# Nanobody designs against the bacterial response regulator rcp1

Target, rcp1: MARAVEPTLLIVEDSPEDLEATLRALARSGRDRRIAHCADGDEALDYLRRRGRYSKPDAAPRPALVLLDLNLPGTDGREVLTEIKADESLRTIPVVVLTTSADRGDVEACYRAGASGYVQKPVAHEDLVVRMRRTEEFWLDTVEPPTPEGVGAR

Starting nanobody, numbered sequentially along the chain like the target: QVQLVESGGGLVQAGGSLRLACIASGRTFSIQISAWFRQAPGKEREFVAAILVSLGIPYYGESVKGRFTISRDNAKNTVYLQMNRLKPEDTAVYFCAADHFIRLGIRPPRSYDFWGQGTQVTVSS

Folding the sequences together gives this model.
Amino acid sequence: MARAVEPTLLIVEDSPEDLEATLRALARSGRDRRIAHCADGDEALDYLRRRGRYSKPDAAPRPALVLLDLNLPGTDGREVLTEIKADESLRTIPVVVLTTSADRGDVEACYRAGASGYVQKPVAHEDLVVRMRRTEEFWLDTVEPPTPEGVGAR
Amino acid sequence: QVQLVESGGGLVQAGGSLRLACIASGRTFSIQISAWFRQAPGKEREFVAAILVSLGIPYYGESVKGRFTISRDNAKNTVYLQMNRLKPEDTAVYFCAADHFIRLGIRPPRSYDFWGQGTQVTVSS
Repeated sequence: MARAVEPTLLIVEDSPEDLEATLRALARSGRDRRIAHCADGDEALDYLRRRGRYSKPDAAPRPALVLLDLNLPGTDGREVLTEIKADESLRTIPVVVLTTSADRGDVEACYRAGASGYVQKPVAHEDLVVRMRRTEEFWLDTVEPPTPEGVGAR
Repeated sequence: QVQLVESGGGLVQAGGSLRLACIASGRTFSIQISAWFRQAPGKEREFVAAILVSLGIPYYGESVKGRFTISRDNAKNTVYLQMNRLKPEDTAVYFCAADHFIRLGIRPPRSYDFWGQGTQVTVSS
């Protein structure tokens, strides 16, 4: 089976510290992953809808997984999740929330909105390494991705 | 469709400084990472430094940490490498590289899509 295209992980995160921690955790697997980063919710929606700076096809390939922080400036992560899952062309993209919030209201609201998972950012970095490895292995290495770009996805 | 052009190389005495520049043109708006690599004669390309464009986070190879500083001027689409306290073993061709994606860890050269032609740095004892 010829799979020429490497899957892309999109990380939506406004905190330099949290982005760096997430990247360090992912690097511990030793895998060379294709990662795109958006620093706020508006940029993430532009990426996913190929608008603005992302309007060229090779600049923003469809991600195989979105890691989404809830607390974002501008359009916040809860709004981003809702917009992804309301859009017929985007709703099949798995979105895993990665956030500091342990609020059960947030957890339930995100799953109702269609999140594929909800991962609380742990205090210990070694726990983050484990959680990121499991997330990466399942969504990027294990699952069959949905049909990209449009029409066949039901 | 990103072109990278390096400048600032040359001959310098040990202990001296040089500042390399890498000017990007073309479809530069979606570059996520810029980096410097170097290659000494008979050796494989070696990672020197990288910078995440979005938040300005730098990374350094162990042999240059504390002596080299990577920075970016987004308005000029230019990445700089300030090289201080140069040693003869820093002699190499220095290449600018860039990619639309962040690649984790110390990356082999093949993981970057765009490359400059390189600029020679020679450090005399």

All complex structures and effects on binding were computed, not measured.

## Design 1: H100->F

Binder H100, in CDR3, only grazed target D58 and was replaced with phenylalanine. With the starting nanobody as the baseline, H100->F raised predicted affinity for the target. F100 rested against target A59, while binder F101 lost contact with target T8. The less polar ring probably suited the alanine surface better than histidine. This design became the parent sequence.

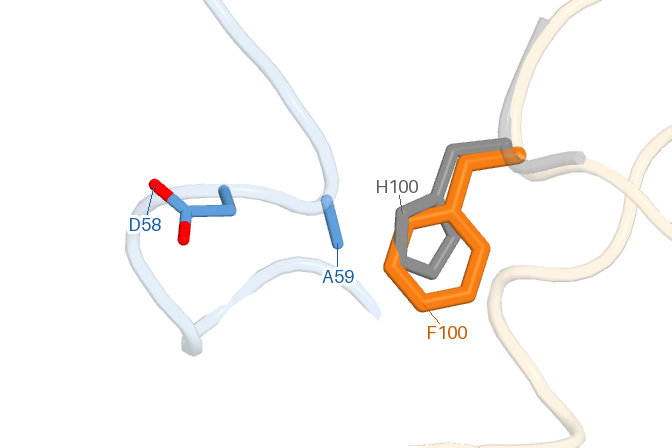
H100->F near target D58 and A59, with the old side chain gray, the new one orange and target residues blue. Dashes in these pictures mark polar contacts in a single prediction; the description keeps to bonds found in a majority of the models.

## Design 2: S54->G and I102->R

Binder S54, in CDR2, hydrogen-bonded to target H37, while I102, in CDR3, touched target L23 and I35 and formed a backbone-to-backbone hydrogen bond with I35. With S54->G and I102->R, predicted affinity fell sharply, and the binder could not be placed reliably. Removing the hydroxyl or bringing a charge into a hydrophobic patch could each have been responsible. Both mutations were discarded.

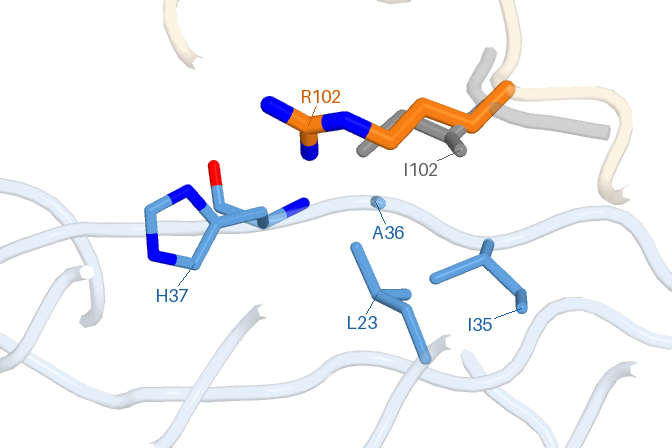
I102->R with target L23, I35, A36 and H37.

## Design 3: F101->W

Binder F101, in CDR3, lay against target R34, I35 and P61. The F101->W mutation severely compromised predicted affinity. Tryptophan still reached R34 and P61 but exchanged I35 for A36, and binder Q32 lost its contact with target A36 and its hydrogen bond to the H37 backbone. The larger ring apparently crowded this site and disturbed its neighbor. F101 was retained.

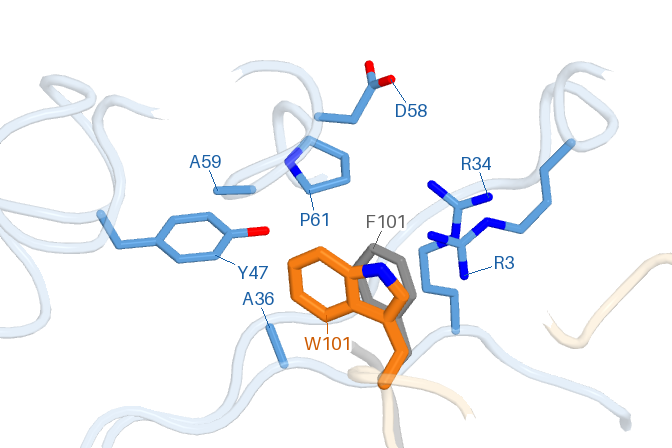
F101->W with target R34, A36, P61 and surrounding residues.

## Design 4: L55->F and R103->Y

Binder L55, in CDR2, touched target P16, L19 and H37, while R103, in CDR3, formed a salt bridge with target E6 and lay against D32 and R34. The modelled interaction between the target and the L55->F, R103->Y variant benefited.

F55 extended the leucine's footprint to target D14, S15 and A39. Y103 gave up the salt bridge and lay along target D32, R33 and R34, and the backbones of binder L104 and G105 gained hydrogen bonds to D32. Broader packing or a better-seated CDR3 could explain the gain, but this design did not separate them. Both mutations entered the parent sequence.

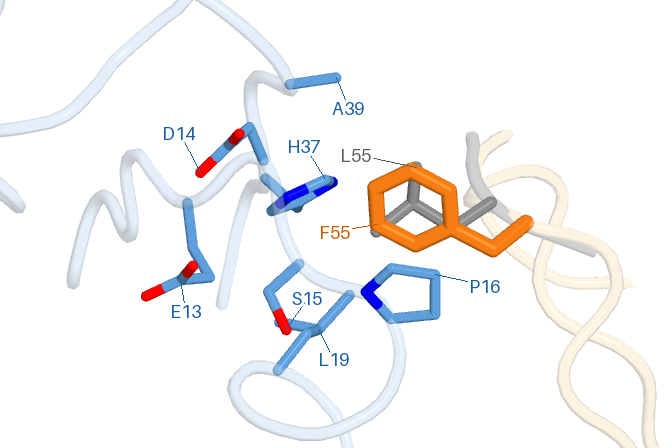
L55->F with target D14, S15, P16, L19, H37 and A39.

## Design 5: Y103->K

Binder Y103 covered target D32, R33 and R34. Within the binder, the Y103->K change greatly decreased predicted affinity. Lysine made no persistent contact with the target. The backbone hydrogen bond from binder L104 to target D32 and the salt bridge from binder R27 to target D58 both disappeared. Despite the acidic residues nearby, this position seemed to need a flat group, which tyrosine and the earlier arginine offered and lysine lacked. Y103 was retained.

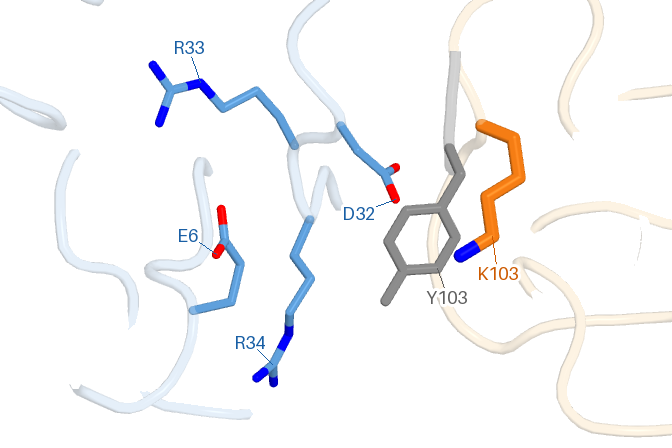
Y103->K with target E6, D32, R33 and R34.

## Design 6: I57->V

Binder I57, in CDR2, contacted L19 and E20 on a target helix. Relative to the parent sequence, I57->V lowered predicted affinity. Valine kept E20 but no longer reached L19, and the backbones of binder L104 and G105 lost their hydrogen bonds to target D32. Isoleucine's extra carbon was probably needed for hydrophobic contact with the helix. The mutation was dropped.

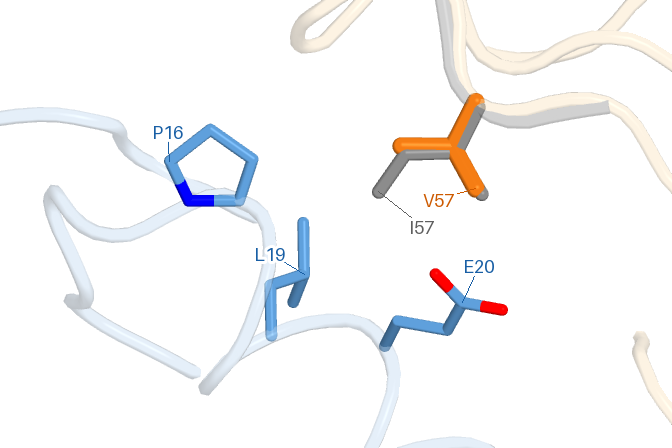
I57->V with target P16, L19 and E20.

## Design 7: L104->T

Binder L104, in CDR3, touched target L23 and hydrogen-bonded through its backbone to D32. With L104->T, the predicted affinity of the binder for the target rose.

Threonine settled against target L26, A27 and I35. Its hydroxyl bonded to the backbone of target R31 and R33, while its own backbone kept the bond to D32 and paired with that of R33. Elsewhere, binder D113 gained a salt bridge with target R3, although binder I102 and Y103 lost some packing. A small side chain with both a methyl and a hydroxyl plausibly suited this junction of hydrophobic helix and exposed loop backbone. T104 was carried forward.

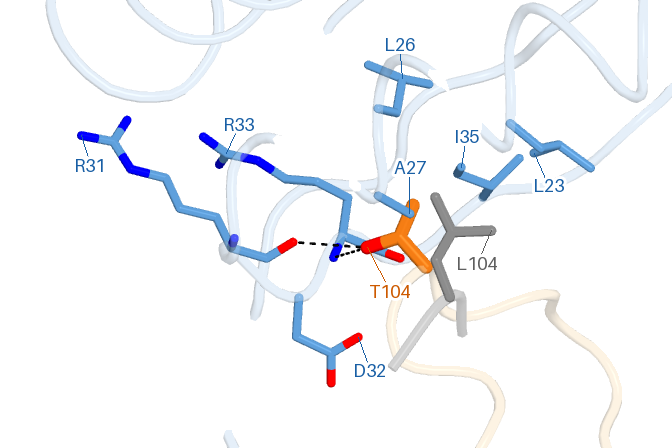
L104->T with target L23, L26, A27, R31, D32, R33 and I35.

## Design 8: R110->E

Binder R110, in CDR3, hydrogen-bonded through its backbone to target R3. The R110->E mutation strongly compromised predicted affinity. Glutamate held no lasting target contact, and binder I57 lost contact with target P16. Repulsion from nearby target D32 was a possible cause, though the contacts alone did not explain so large a loss. The parent sequence was unchanged.

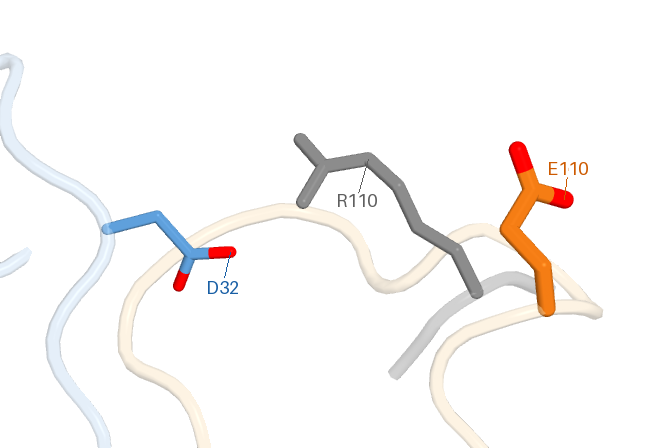
R110->E near target D32.

## Design 9: S111->R

Binder S111, in CDR3, lightly brushed target R3 and D32. The predicted interaction between the target and the S111->R variant was essentially unaffected. Arginine formed salt bridges with target E6 and D32, but binder Y103 lost a hydrogen bond to E6. The new ion pairs may simply have displaced an existing interaction while costing desolvation. S111 was retained.

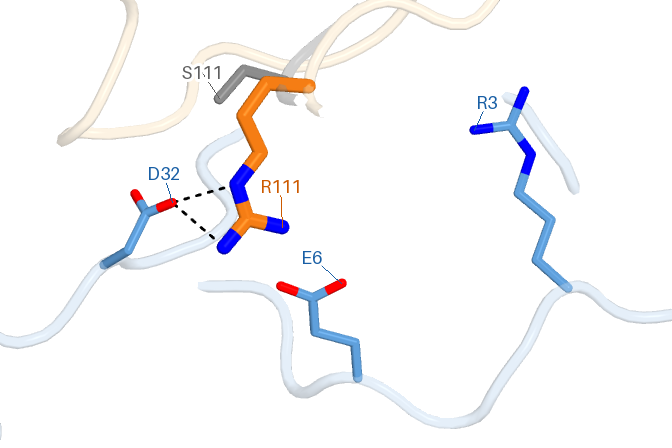
S111->R with target R3, E6 and D32.

## Design 10: F55->L

Binder F55 spanned target D14, S15, P16, L19, H37 and A39. Restoring the original residue through F55->L did not appreciably alter predicted affinity. Leucine contacted only P16, L19 and H37, and the salt bridge between binder D113 and target R3 was lost. The central patch therefore seemed sufficient, suggesting that the gain in design 4 owed more to Y103, although the background had since changed. F55 stayed in the parent sequence.

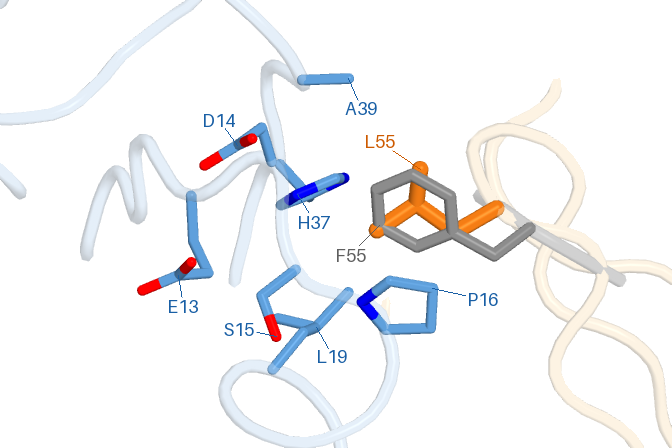
F55->L with target D14, S15, P16, L19, H37 and A39.

## Design 11: F101->K and I102->W

Binder F101 contacted target R34, I35, A59 and P61, and I102 paired its backbone with that of target I35. Against the parent sequence, F101->K with I102->W drastically lowered predicted affinity, and no dependable binding arrangement emerged. Lysine would have put a positive charge beside target R34, while tryptophan may have been too bulky to allow the backbone pairing. Their effects could not be separated, and neither was kept.

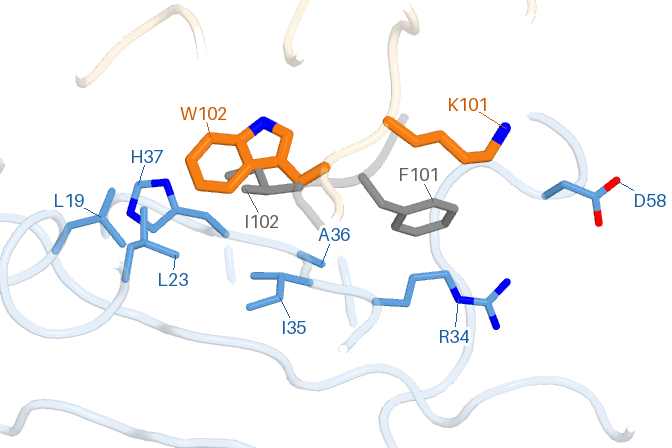
F101->K and I102->W with target L19, L23, R34, I35, A36, H37 and D58.

## Design 12: F100->L and D113->E

Binder F100 rested against target A59, and D113, in CDR3, formed a salt bridge with target R3. With F100->L and D113->E, predicted affinity stayed about where it was. L100 only grazed target D58, and E113 only grazed R3. Neither original contact appeared essential, so the benefit in design 1 may have reflected hydrophobic character more than the A59 contact itself. The parent sequence was retained.

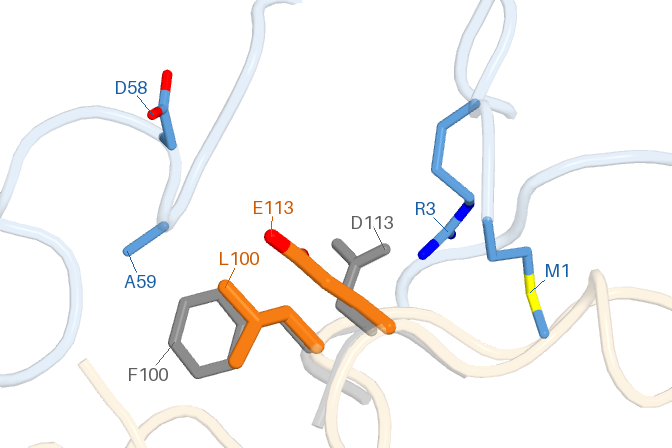
F100->L and D113->E with target M1, R3, D58 and A59.

## Design 13: F101->W and I102->H

Binder F101 sat among target R34, I35, A59 and P61, next to the backbone hydrogen bond between binder I102 and target I35. The F101->W and I102->H mutations severely compromised predicted affinity and left the binder's position uncertain. Tryptophan had already been damaging alone in design 3, so the histidine's contribution could not be established. Both were discarded.

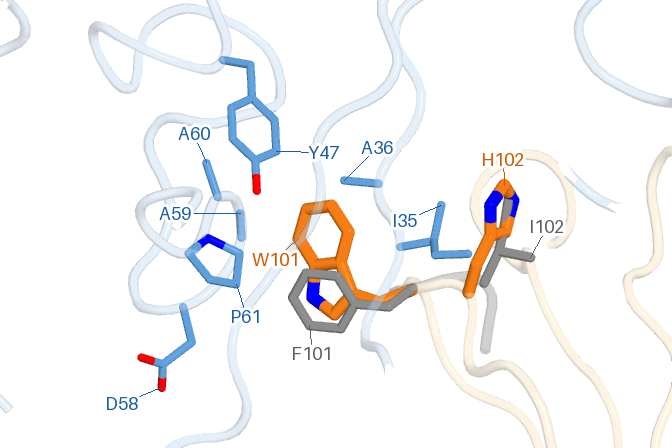
F101->W and I102->H with target I35, A36, A59, P61 and surrounding residues.

## Design 14: S30->N and G105->K

Binder S30, in CDR1, made marginal contact with target R53 and A59, while G105, in CDR3, hydrogen-bonded through its backbone to target D32. The modelled interaction between the target and the S30->N, G105->K variant benefited.

N30 hydrogen-bonded to the R53 backbone and lay against A59. K105 kept the backbone bond and added packing against D32. Binder F29 and Q32 also gained contact with target R53 and H37, respectively. The longer side chains probably filled out the edges of the interface, though neither could be credited alone. Both joined the parent sequence.

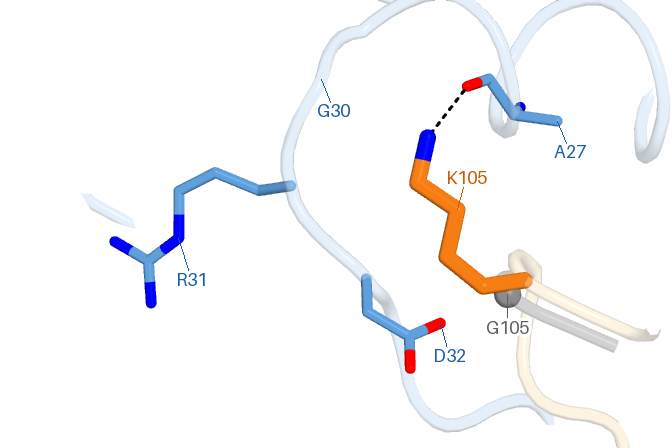
G105->K with target A27, G30, R31 and D32.

## Design 15: T104->R

Binder T104 nestled against target L26, A27, R33 and I35 and hydrogen-bonded to D32 and R33. Within the binder, the T104->R change greatly decreased predicted affinity. Arginine kept the bonds made by its backbone but reached toward target S29, G30 and R31, bonding to the backbone of A27 and R31 and leaving I35. Binder F100, F101 and Y103 lost contact with target A59, I35 and E6, respectively. The long side chain apparently unseated CDR3 despite its new contacts. T104 was retained.

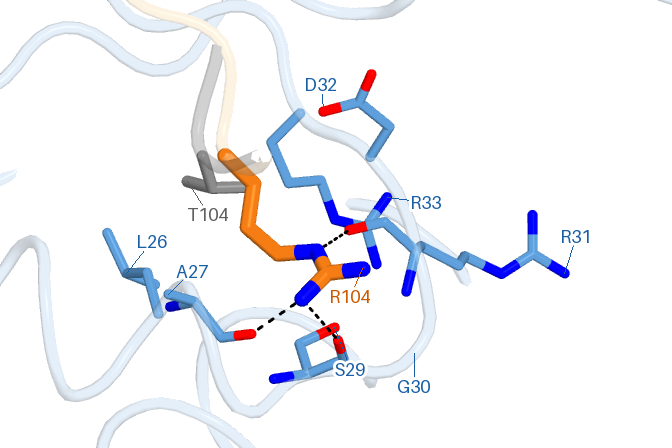
T104->R with target L26, A27, S29, G30, R31, D32 and R33.

## Design 16: F29->D

Binder F29, in CDR1, lay against target R53. Compared with the parent sequence, F29->D kept predicted affinity near baseline. Aspartate still touched R53 but formed no salt bridge, while binder R27 came close to the similarly charged target K56. Tolerance of such different side chains suggested a peripheral position. The mutation was not adopted.

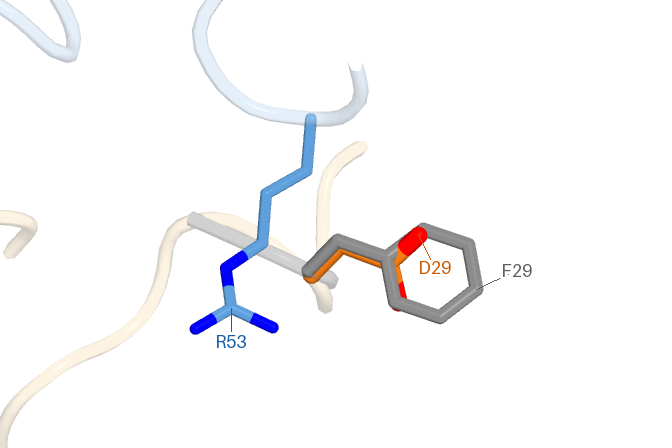
F29->D beside target R53.

## Design 17: K105->N and R110->G

Binder K105 touched target D32 and bonded to it through its backbone, whereas R110 now only brushed D32. With K105->N and R110->G, predicted affinity remained about the same. N105 preserved both interactions, and the G110 backbone hydrogen-bonded to target R3. Neither positive charge seemed necessary, which suggested that design 8 had suffered from adding glutamate rather than removing arginine. The parent sequence was unchanged.

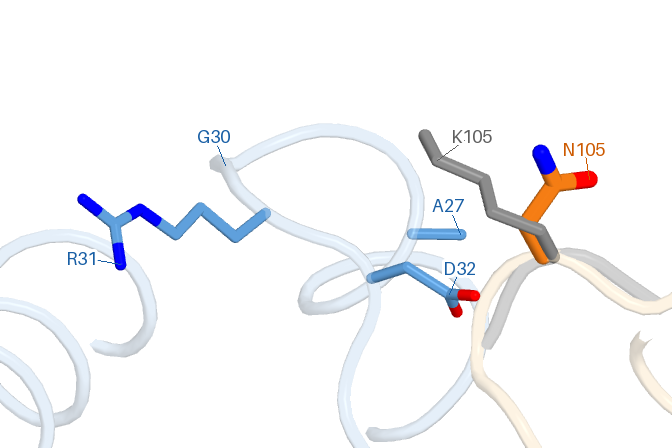
K105->N with target A27, G30, R31 and D32.

## Design 18: F55->W

Binder F55 covered target D14, S15, P16, L19 and H37. The F55->W mutation largely spared predicted affinity. Tryptophan kept these contacts and reached target A39, while binder Q32 and S54 lost packing against H37. The site appeared open enough to accept hydrophobic side chains of various sizes without rewarding bulk. F55 was retained.

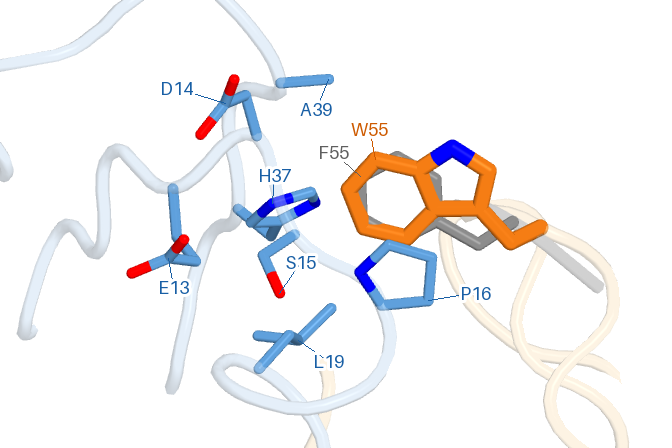
F55->W with target D14, S15, P16, L19, H37 and A39.

## What the predictions favored

Design 14 was the best overall, combining S30->N, L55->F, H100->F, R103->Y, L104->T and G105->K. Its predicted affinity was far above that of the starting nanobody, and its interface was modelled with confidence.

Final sequence: QVQLVESGGGLVQAGGSLRLACIASGRTFNIQISAWFRQAPGKEREFVAAILVSFGIPYYGESVKGRFTISRDNAKNTVYLQMNRLKPEDTAVYFCAADFFIYTKIRPPRSYDFWGQGTQVTVSS

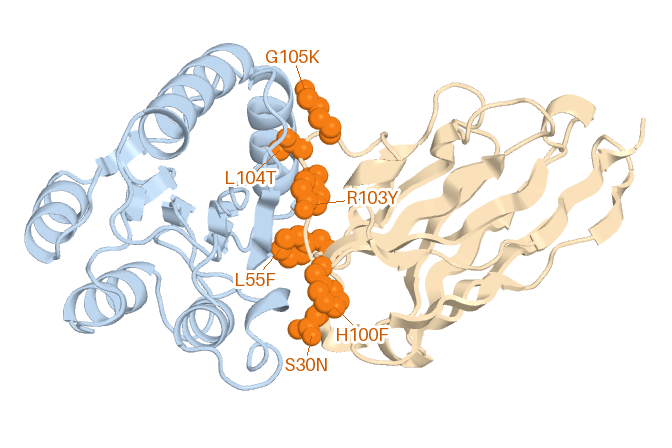
The final complex, with the target pale blue, the binder pale orange and side chains that differ from the start as orange spheres.

The predictions favored a CDR3 seated closely along target D32 to I35 and held by backbone hydrogen bonds from binder positions 102, 104 and 105. They preferred phenylalanine at binder 101 against target R34, I35 and P61, tyrosine at 103 across target D32 and R34, and a small, hydroxyl-bearing threonine at 104 beside target L26 and A27. Binder I102 was best left alone, although it was only ever changed alongside another residue.

In CDR2, the models favored isoleucine at binder 57 to reach target L19, and accepted leucine, phenylalanine or tryptophan at 55 over target P16, L19 and H37. Binder Q32 and S54 supplied hydrogen bonds to H37, while R27 and N30 engaged target D58 and R53. A hydrophobic residue suited binder 100, and positions 29, 105, 111 and 113 tolerated the alternatives tried.

The changes to avoid, according to the predictions, were extra bulk at binder 101, lysine at 103, a long charged side chain at 104, a shorter one at 57 and glutamate at 110. Added salt bridges or a wider footprint did not by themselves improve predicted affinity.